# Nanobody edits at the interface with a DUF4440 protein

The target is a DUF4440 domain-containing protein from Cystobacterineae.

Target sequence: MVEDFHKRIRWKDFRGAARHLVPERREAFLRARAELHDERDLTISDFEVLDAQLTADGMRAFVTTRLQWMRLPSPSEQTATVTEEYLYVQQEKTWQLERMLDGPFAGELP

Starting nanobody, numbered sequentially along the chain: QVQLQESGGGLVQAGGSLRLSCAASGSSISGNVAGWYRQAPGKQREFVAISLLGGTIYAGSVKGRFTISRDNAKNTVYLQMNSLEPEDTAVYYCNVLAGRREYWGQGTQVTVSA

Backbone model:
Amino acid sequence: MVEDFHKRIRWKDFRGAARHLVPERREAFLRARAELHDERDLTISDFEVLDAQLTADGMRAFVTTRLQWMRLPSPSEQTATVTEEYLYVQQEKTWQLERMLDGPFAGELP
Amino acid sequence: QVQLQESGGGLVQAGGSLRLSCAASGSSISGNVAGWYRQAPGKQREFVAISLLGGTIYAGSVKGRFTISRDNAKNTVYLQMNSLEPEDTAVYYCNVLAGRREYWGQGTQVTVSA
């Protein structure tokens, strides 16, 4: 789930990546990819899971990931350590990303 | 109350393999979150792998080399460690979330020699 989201972003399969998000964030996420021209301009150079912690009820996961990316026209590679908040949706038996406050999608997943 | 006992650690040469076991008693691990953490001398305890409902998560440093698994009939969690490196040397701890509580084992030493 975590790895598939990041792999699909790296492969620029933004529709596939969006299926990992909670439903209410999917359309806005995809719109932002088009508005920023991320198919051309965003390059993810690395991602690494550093930590994972769950709430005691086992229904939320806080995954710490280090991301490296570049977004044209800026030539600078950027790095951030981000916390990704996942919710287990029992009806679908899936983990869905609800929040990510930093990284290349800052402001899009509050 | 859940009690956890790790086993399977030891000394192995780089490139070798070990399988760690975490036997649980006092409650079933079926349907519970279980994981592995490790601590090397002078370092903070770090995440290795966790088995969730509907999936697994691995630390980037062990992905592709380590596999977490379970045997619910034996009430046991495993960590298969392949392609071991000296940097994997640590005390390995298993962890289970059960009944809204977090349980830890006592740890098993893994030493990987060059």

All structures and outcomes are in silico predictions, with binding judged from a model's interface score and never measured.

## Side chains around target L54

The first candidate combines V33I, L53M and R100L, one edit in each CDR, and is predicted to weaken binding greatly. In the parent sequence, V33 rests against target L54, and R100 against target A56 and D57. L53 meets target Y88 and hydrogen-bonds through its backbone to target W95. The candidate has no reliable modelled placement, so no single edit can be blamed. The parent sequence stays until a candidate improves on it.

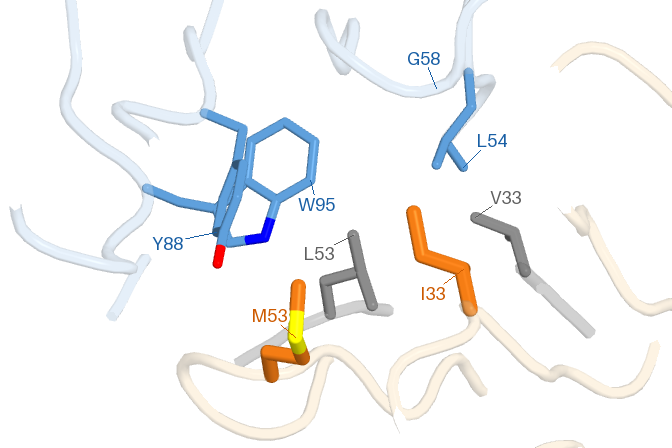
L53M and V33I near target L54, G58, Y88 and W95, with old side chains gray, new ones orange and target residues blue. Only one of the repeated predictions is pictured each time, with dashes for its possible hydrogen bonds; the description keeps to bonds found in a majority of the models.

With V33F and R100F, computed binding goes down. The model cannot dock this candidate with confidence. A phenyl ring may be too bulky where valine meets target L54, or the loss of a positive charge beside target D57 may matter.

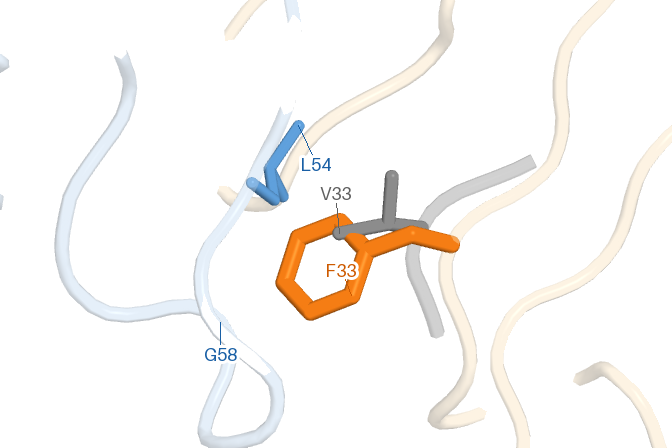
V33F with target L54 and G58.

L52F, L97F and R100M together are computed to be highly unfavorable. L52 in CDR2 normally lies against target L54 and W95, while L97 in CDR3 only grazes target L54, T55 and A56. The binding geometry becomes uncertain, leaving crowding by the rings and loss of charge as possible causes.

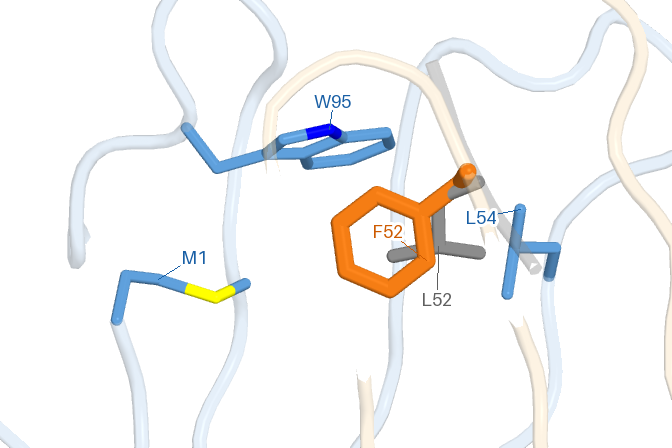
L52F with target M1, L54 and W95.

## CDR2 and the target's strands

The combination of I50V, I57L and L97N is predicted to be neutral and is not kept. The shorter V50 keeps a faint contact with target L54 but loses one with target A52. Position 57 moves from target M1 and A52 to target V2, V49 and V63, apparently trading one nonpolar patch for another. N97 settles against target A56.

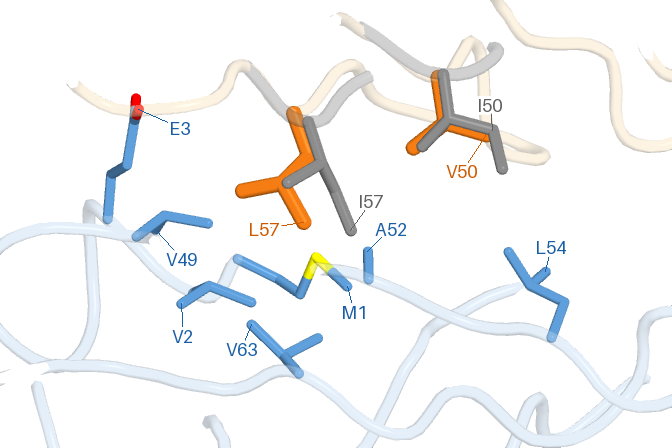
I57L and I50V with target M1, V2, V49, A52, L54 and V63.

Computed binding is essentially unchanged by L53I, I57L and Y58F, so the parent sequence stands. I53 preserves both the contact with target Y88 and the backbone bond to target W95, and L57 again reaches target V49 and V63. Position 58 only brushes target V49, with or without its hydroxyl. These conservative exchanges seem to be tolerated together.

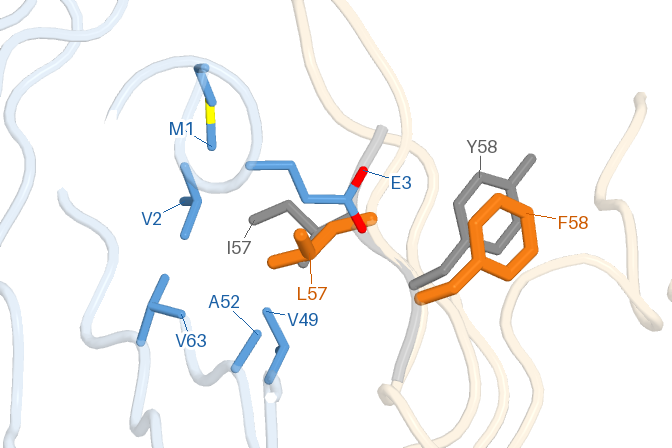
I57L and Y58F with target M1, V2, V49, A52 and V63.

A candidate carrying I57Y and L97I is far inferior by the score, and no dependable complex emerges. Tyrosine may be too large or polar for the space by target M1 and A52, although the newly β-branched residue at 97 could also contribute.

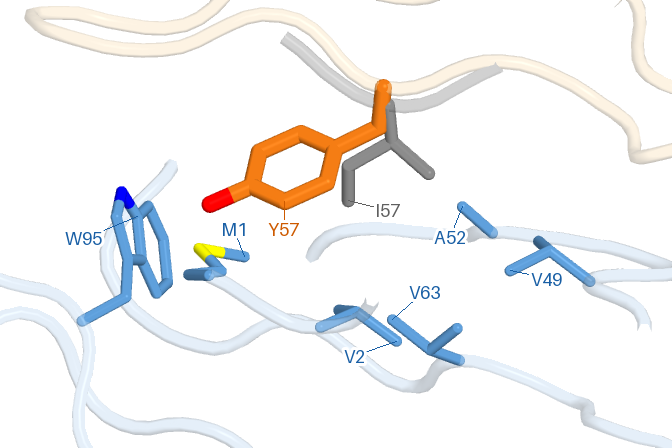
I57Y laid onto the parent pose, with target M1, V2, V49, A52, V63 and W95.

G54D, T56E and L97T are predicted to be strongly deleterious as a set. Binder G54 and T56 have no consistent target contact, and the candidate's placement is unresolved, so contacts do not explain the result. Replacing glycine may restrict the CDR2 turn, and two new acids may suit an already acidic target poorly.

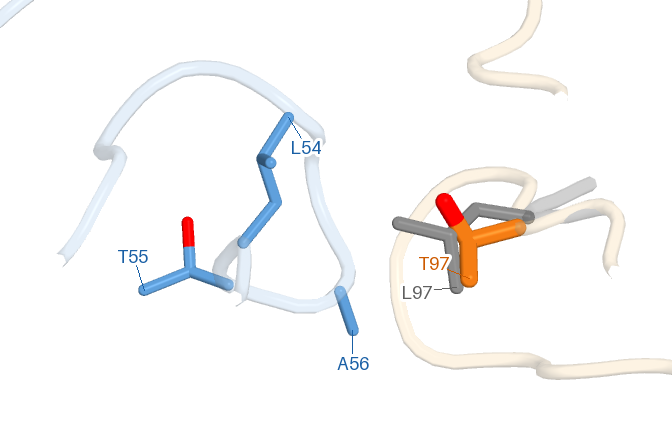
L97T laid onto the parent pose, with target L54, T55 and A56.

L53T alone sends computed binding sharply down. The model no longer finds a convincing arrangement of the two proteins. Threonine offers target Y88 less nonpolar surface than leucine does, which suggests that this parent sequence depends on that packing.

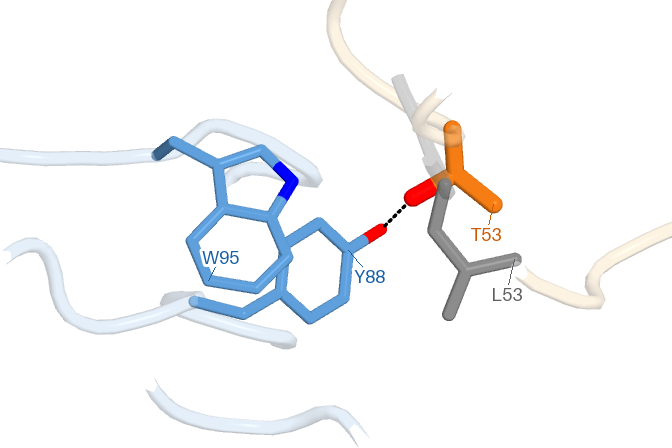
L53T with target Y88 and W95.

## CDR3 and the target loop from T55 to G58

Y58I with L97H is predicted to strengthen binding, and this candidate becomes the parent sequence. I58 remains marginal at target V49. H97, however, sits against target L54, A56 and G58 and hydrogen-bonds to the backbone of target T55. A flat, polar ring suits a loop with exposed backbone, making H97 the likelier contributor, though it is not tested alone.

Elsewhere, E102 gains target A56, L52 gains target M1, and I57 shifts from target M1 to V49. The backbone bond from L53 to target W95 drops out.

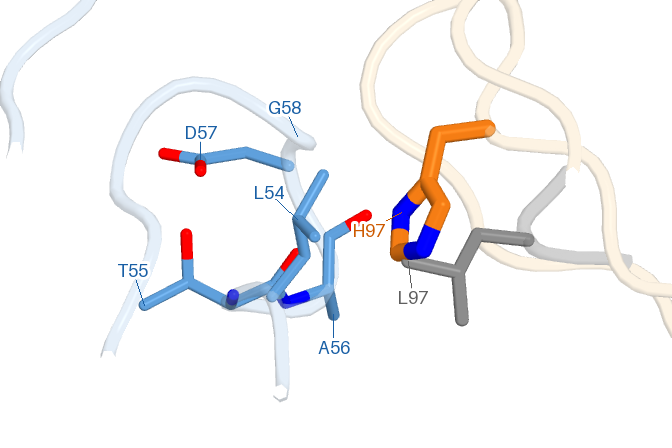
L97H with target L54, T55, A56, D57 and G58.

The next candidate, I58F with R100F and E102R, is predicted to weaken binding substantially. R100 in the parent sequence forms a salt bridge with target D57, which F100 cannot make, though it still contacts that loop. R102 leaves target A56 to hydrogen-bond with target Q53, F58 stays peripheral, and H97 loses target A56 and G58. The looser hold on the loop probably outweighs the new bond and the restored one to target W95.

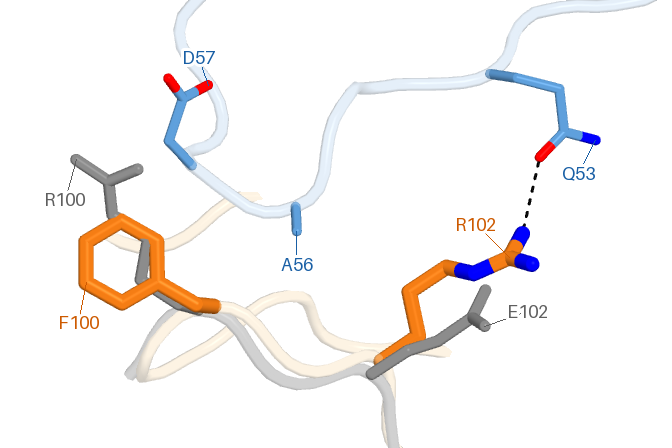
R100F and E102R with target Q53, A56 and D57, the old binder laid onto the new pose.

Together, I58V, H97T and R100K are inferior by the score. T97 keeps only target A56, giving up the rest of histidine's packing and its hydrogen bond. K100 only skims target A56 and makes no salt bridge, while V58 contributes little contact. E102 also loses target A56, again pointing to a weaker grip on the loop.

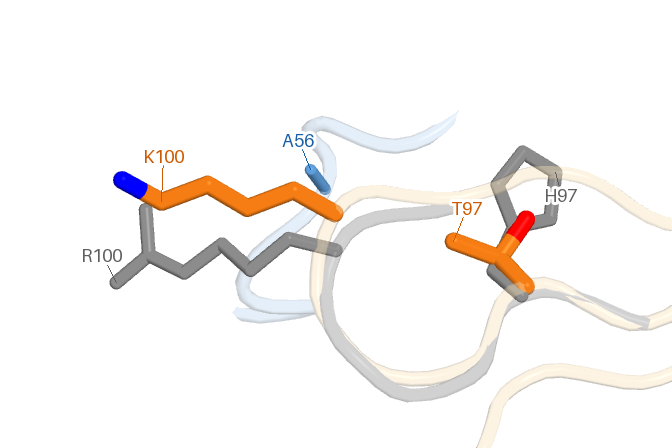
H97T and R100K with target A56, the old binder laid onto the new pose.

## CDR2 along target V49 to L54

The single edit A59Y is computed to be very unfavorable. Alanine at this CDR2 position lightly touches target V49, whereas tyrosine leans on target L50. The added contact does not explain the decline. One possibility is that the ring strains the backbone pairing of neighboring binder G60 with target V49.

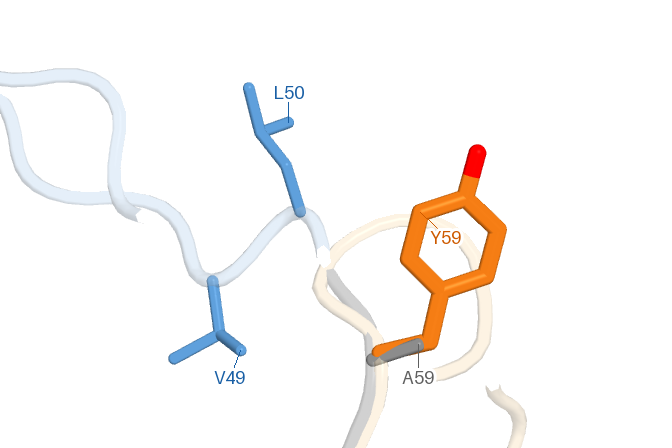
A59Y with target V49 and L50.

For I50Q with R100I, computed binding falls steeply, and the nanobody docks differently. Position 50 leaves target A52 to hydrogen-bond with target T83 and E85. I100 lacks the salt bridge, instead meeting target M59 and L87 and bonding through its backbone to target D57 and R60. Making a nonpolar contact polar and a charged one nonpolar may destabilize the original arrangement.

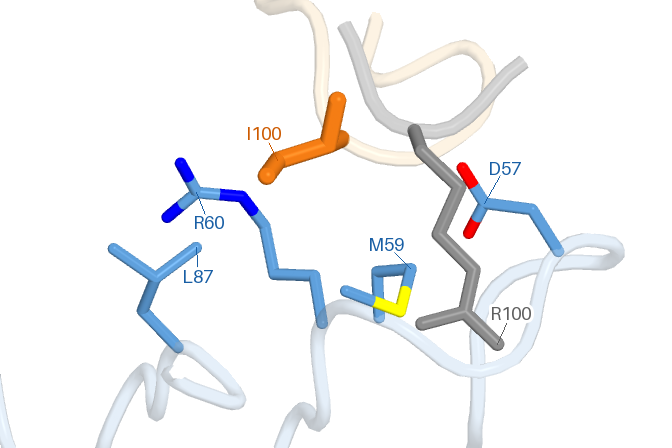
R100I with target D57, M59, R60 and L87, the old binder laid onto the new pose.

L52Y paired with I57L is predicted to be severely deleterious. In the parent sequence, L52 contacts target M1 and W95, and I57 contacts target V2 and V49. The candidate cannot be placed reliably. Because I57L appears in two neutral candidates, the bulky tyrosine is the stronger suspect.

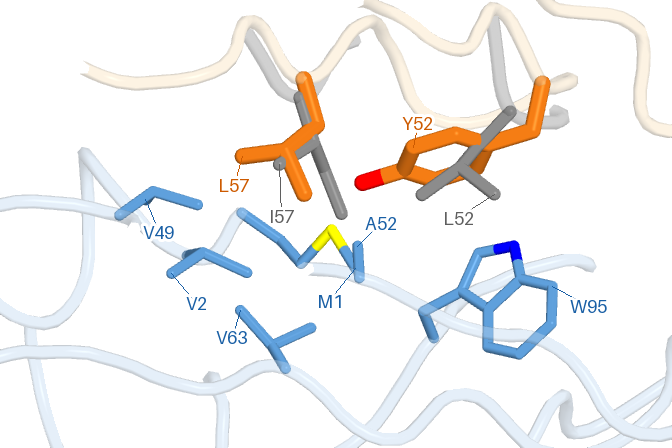
I57L and L52Y laid onto the parent pose, with target M1, V2, V49, A52, V63 and W95.

## Contacts at target A56 and Y88

With I50L, R100K and E102P, computed binding goes up, and all three edits enter the parent sequence. Binder L50 reaches target L54 in place of A52. K100 stays against target D57 without arginine's salt bridge, so that bridge appears dispensable. P102 keeps the contact with target A56, and R101 gains a backbone-to-backbone hydrogen bond with it. Proline may stiffen CDR3 and removes an acid near target D57, but the gain belongs to the set.

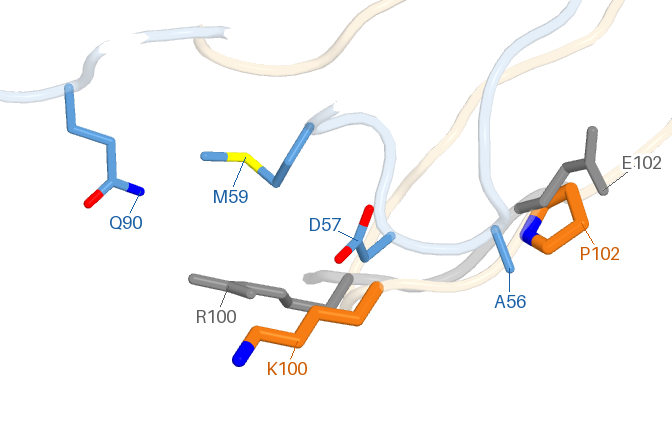
R100K and E102P with target A56, D57, M59 and Q90.

On this parent sequence, L53T is computed to be favorable and is kept. T53 retains target Y88 and adds target K93, while the backbone bond to target W95 is lost. The same edit was highly unfavorable in the starting nanobody. The intervening changes may anchor the complex well enough for a smaller, polar residue to fit here.

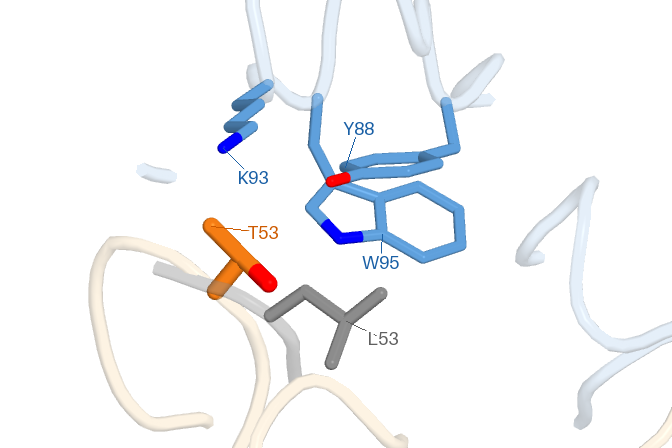
L53T with target Y88, K93 and W95.

## What the target favors

The best design carries I50L, L53T, Y58I, L97H, R100K and E102P. It is far superior to the start by the score, and its interface is modelled with confidence.

Final sequence: QVQLQESGGGLVQAGGSLRLSCAASGSSISGNVAGWYRQAPGKQREFVALSLTGGTIIAGSVKGRFTISRDNAKNTVYLQMNSLEPEDTAVYYCNVHAGKRPYWGQGTQVTVSA

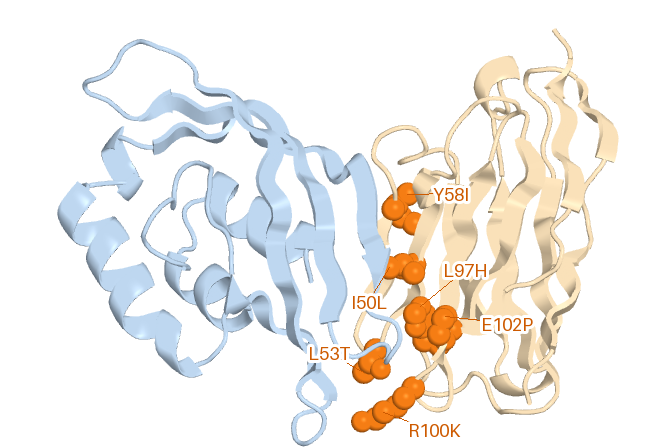
The final complex, with the target pale blue, the binder pale orange and side chains that differ from the start as orange spheres.

The predictions favor medium aliphatic side chains at the center: binder V33 and L50 on target L54, L52 on target M1 and W95, and I57 on target V2 and V49. For the target loop from T55 to G58, they favor H97 for packing and backbone hydrogen bonds, a basic residue at 100 beside target D57, and P102 on target A56. Near target Y88, threonine at 53 is favored only in the edited background.

The framework supplies further contacts that no candidate edits. Y37 hydrogen-bonds to the backbone of target A52, F47 covers target V49, D51 and A52, G60 pairs with the backbone of target V49, and K63 forms a salt bridge with target E3.

The predictions argue against tyrosine at 59. They also disfavor aromatic rings at 33, 52 and 57, glutamine at 50, paired acids at 54 and 56, and nonpolar residues at 100, although these appear only alongside other edits.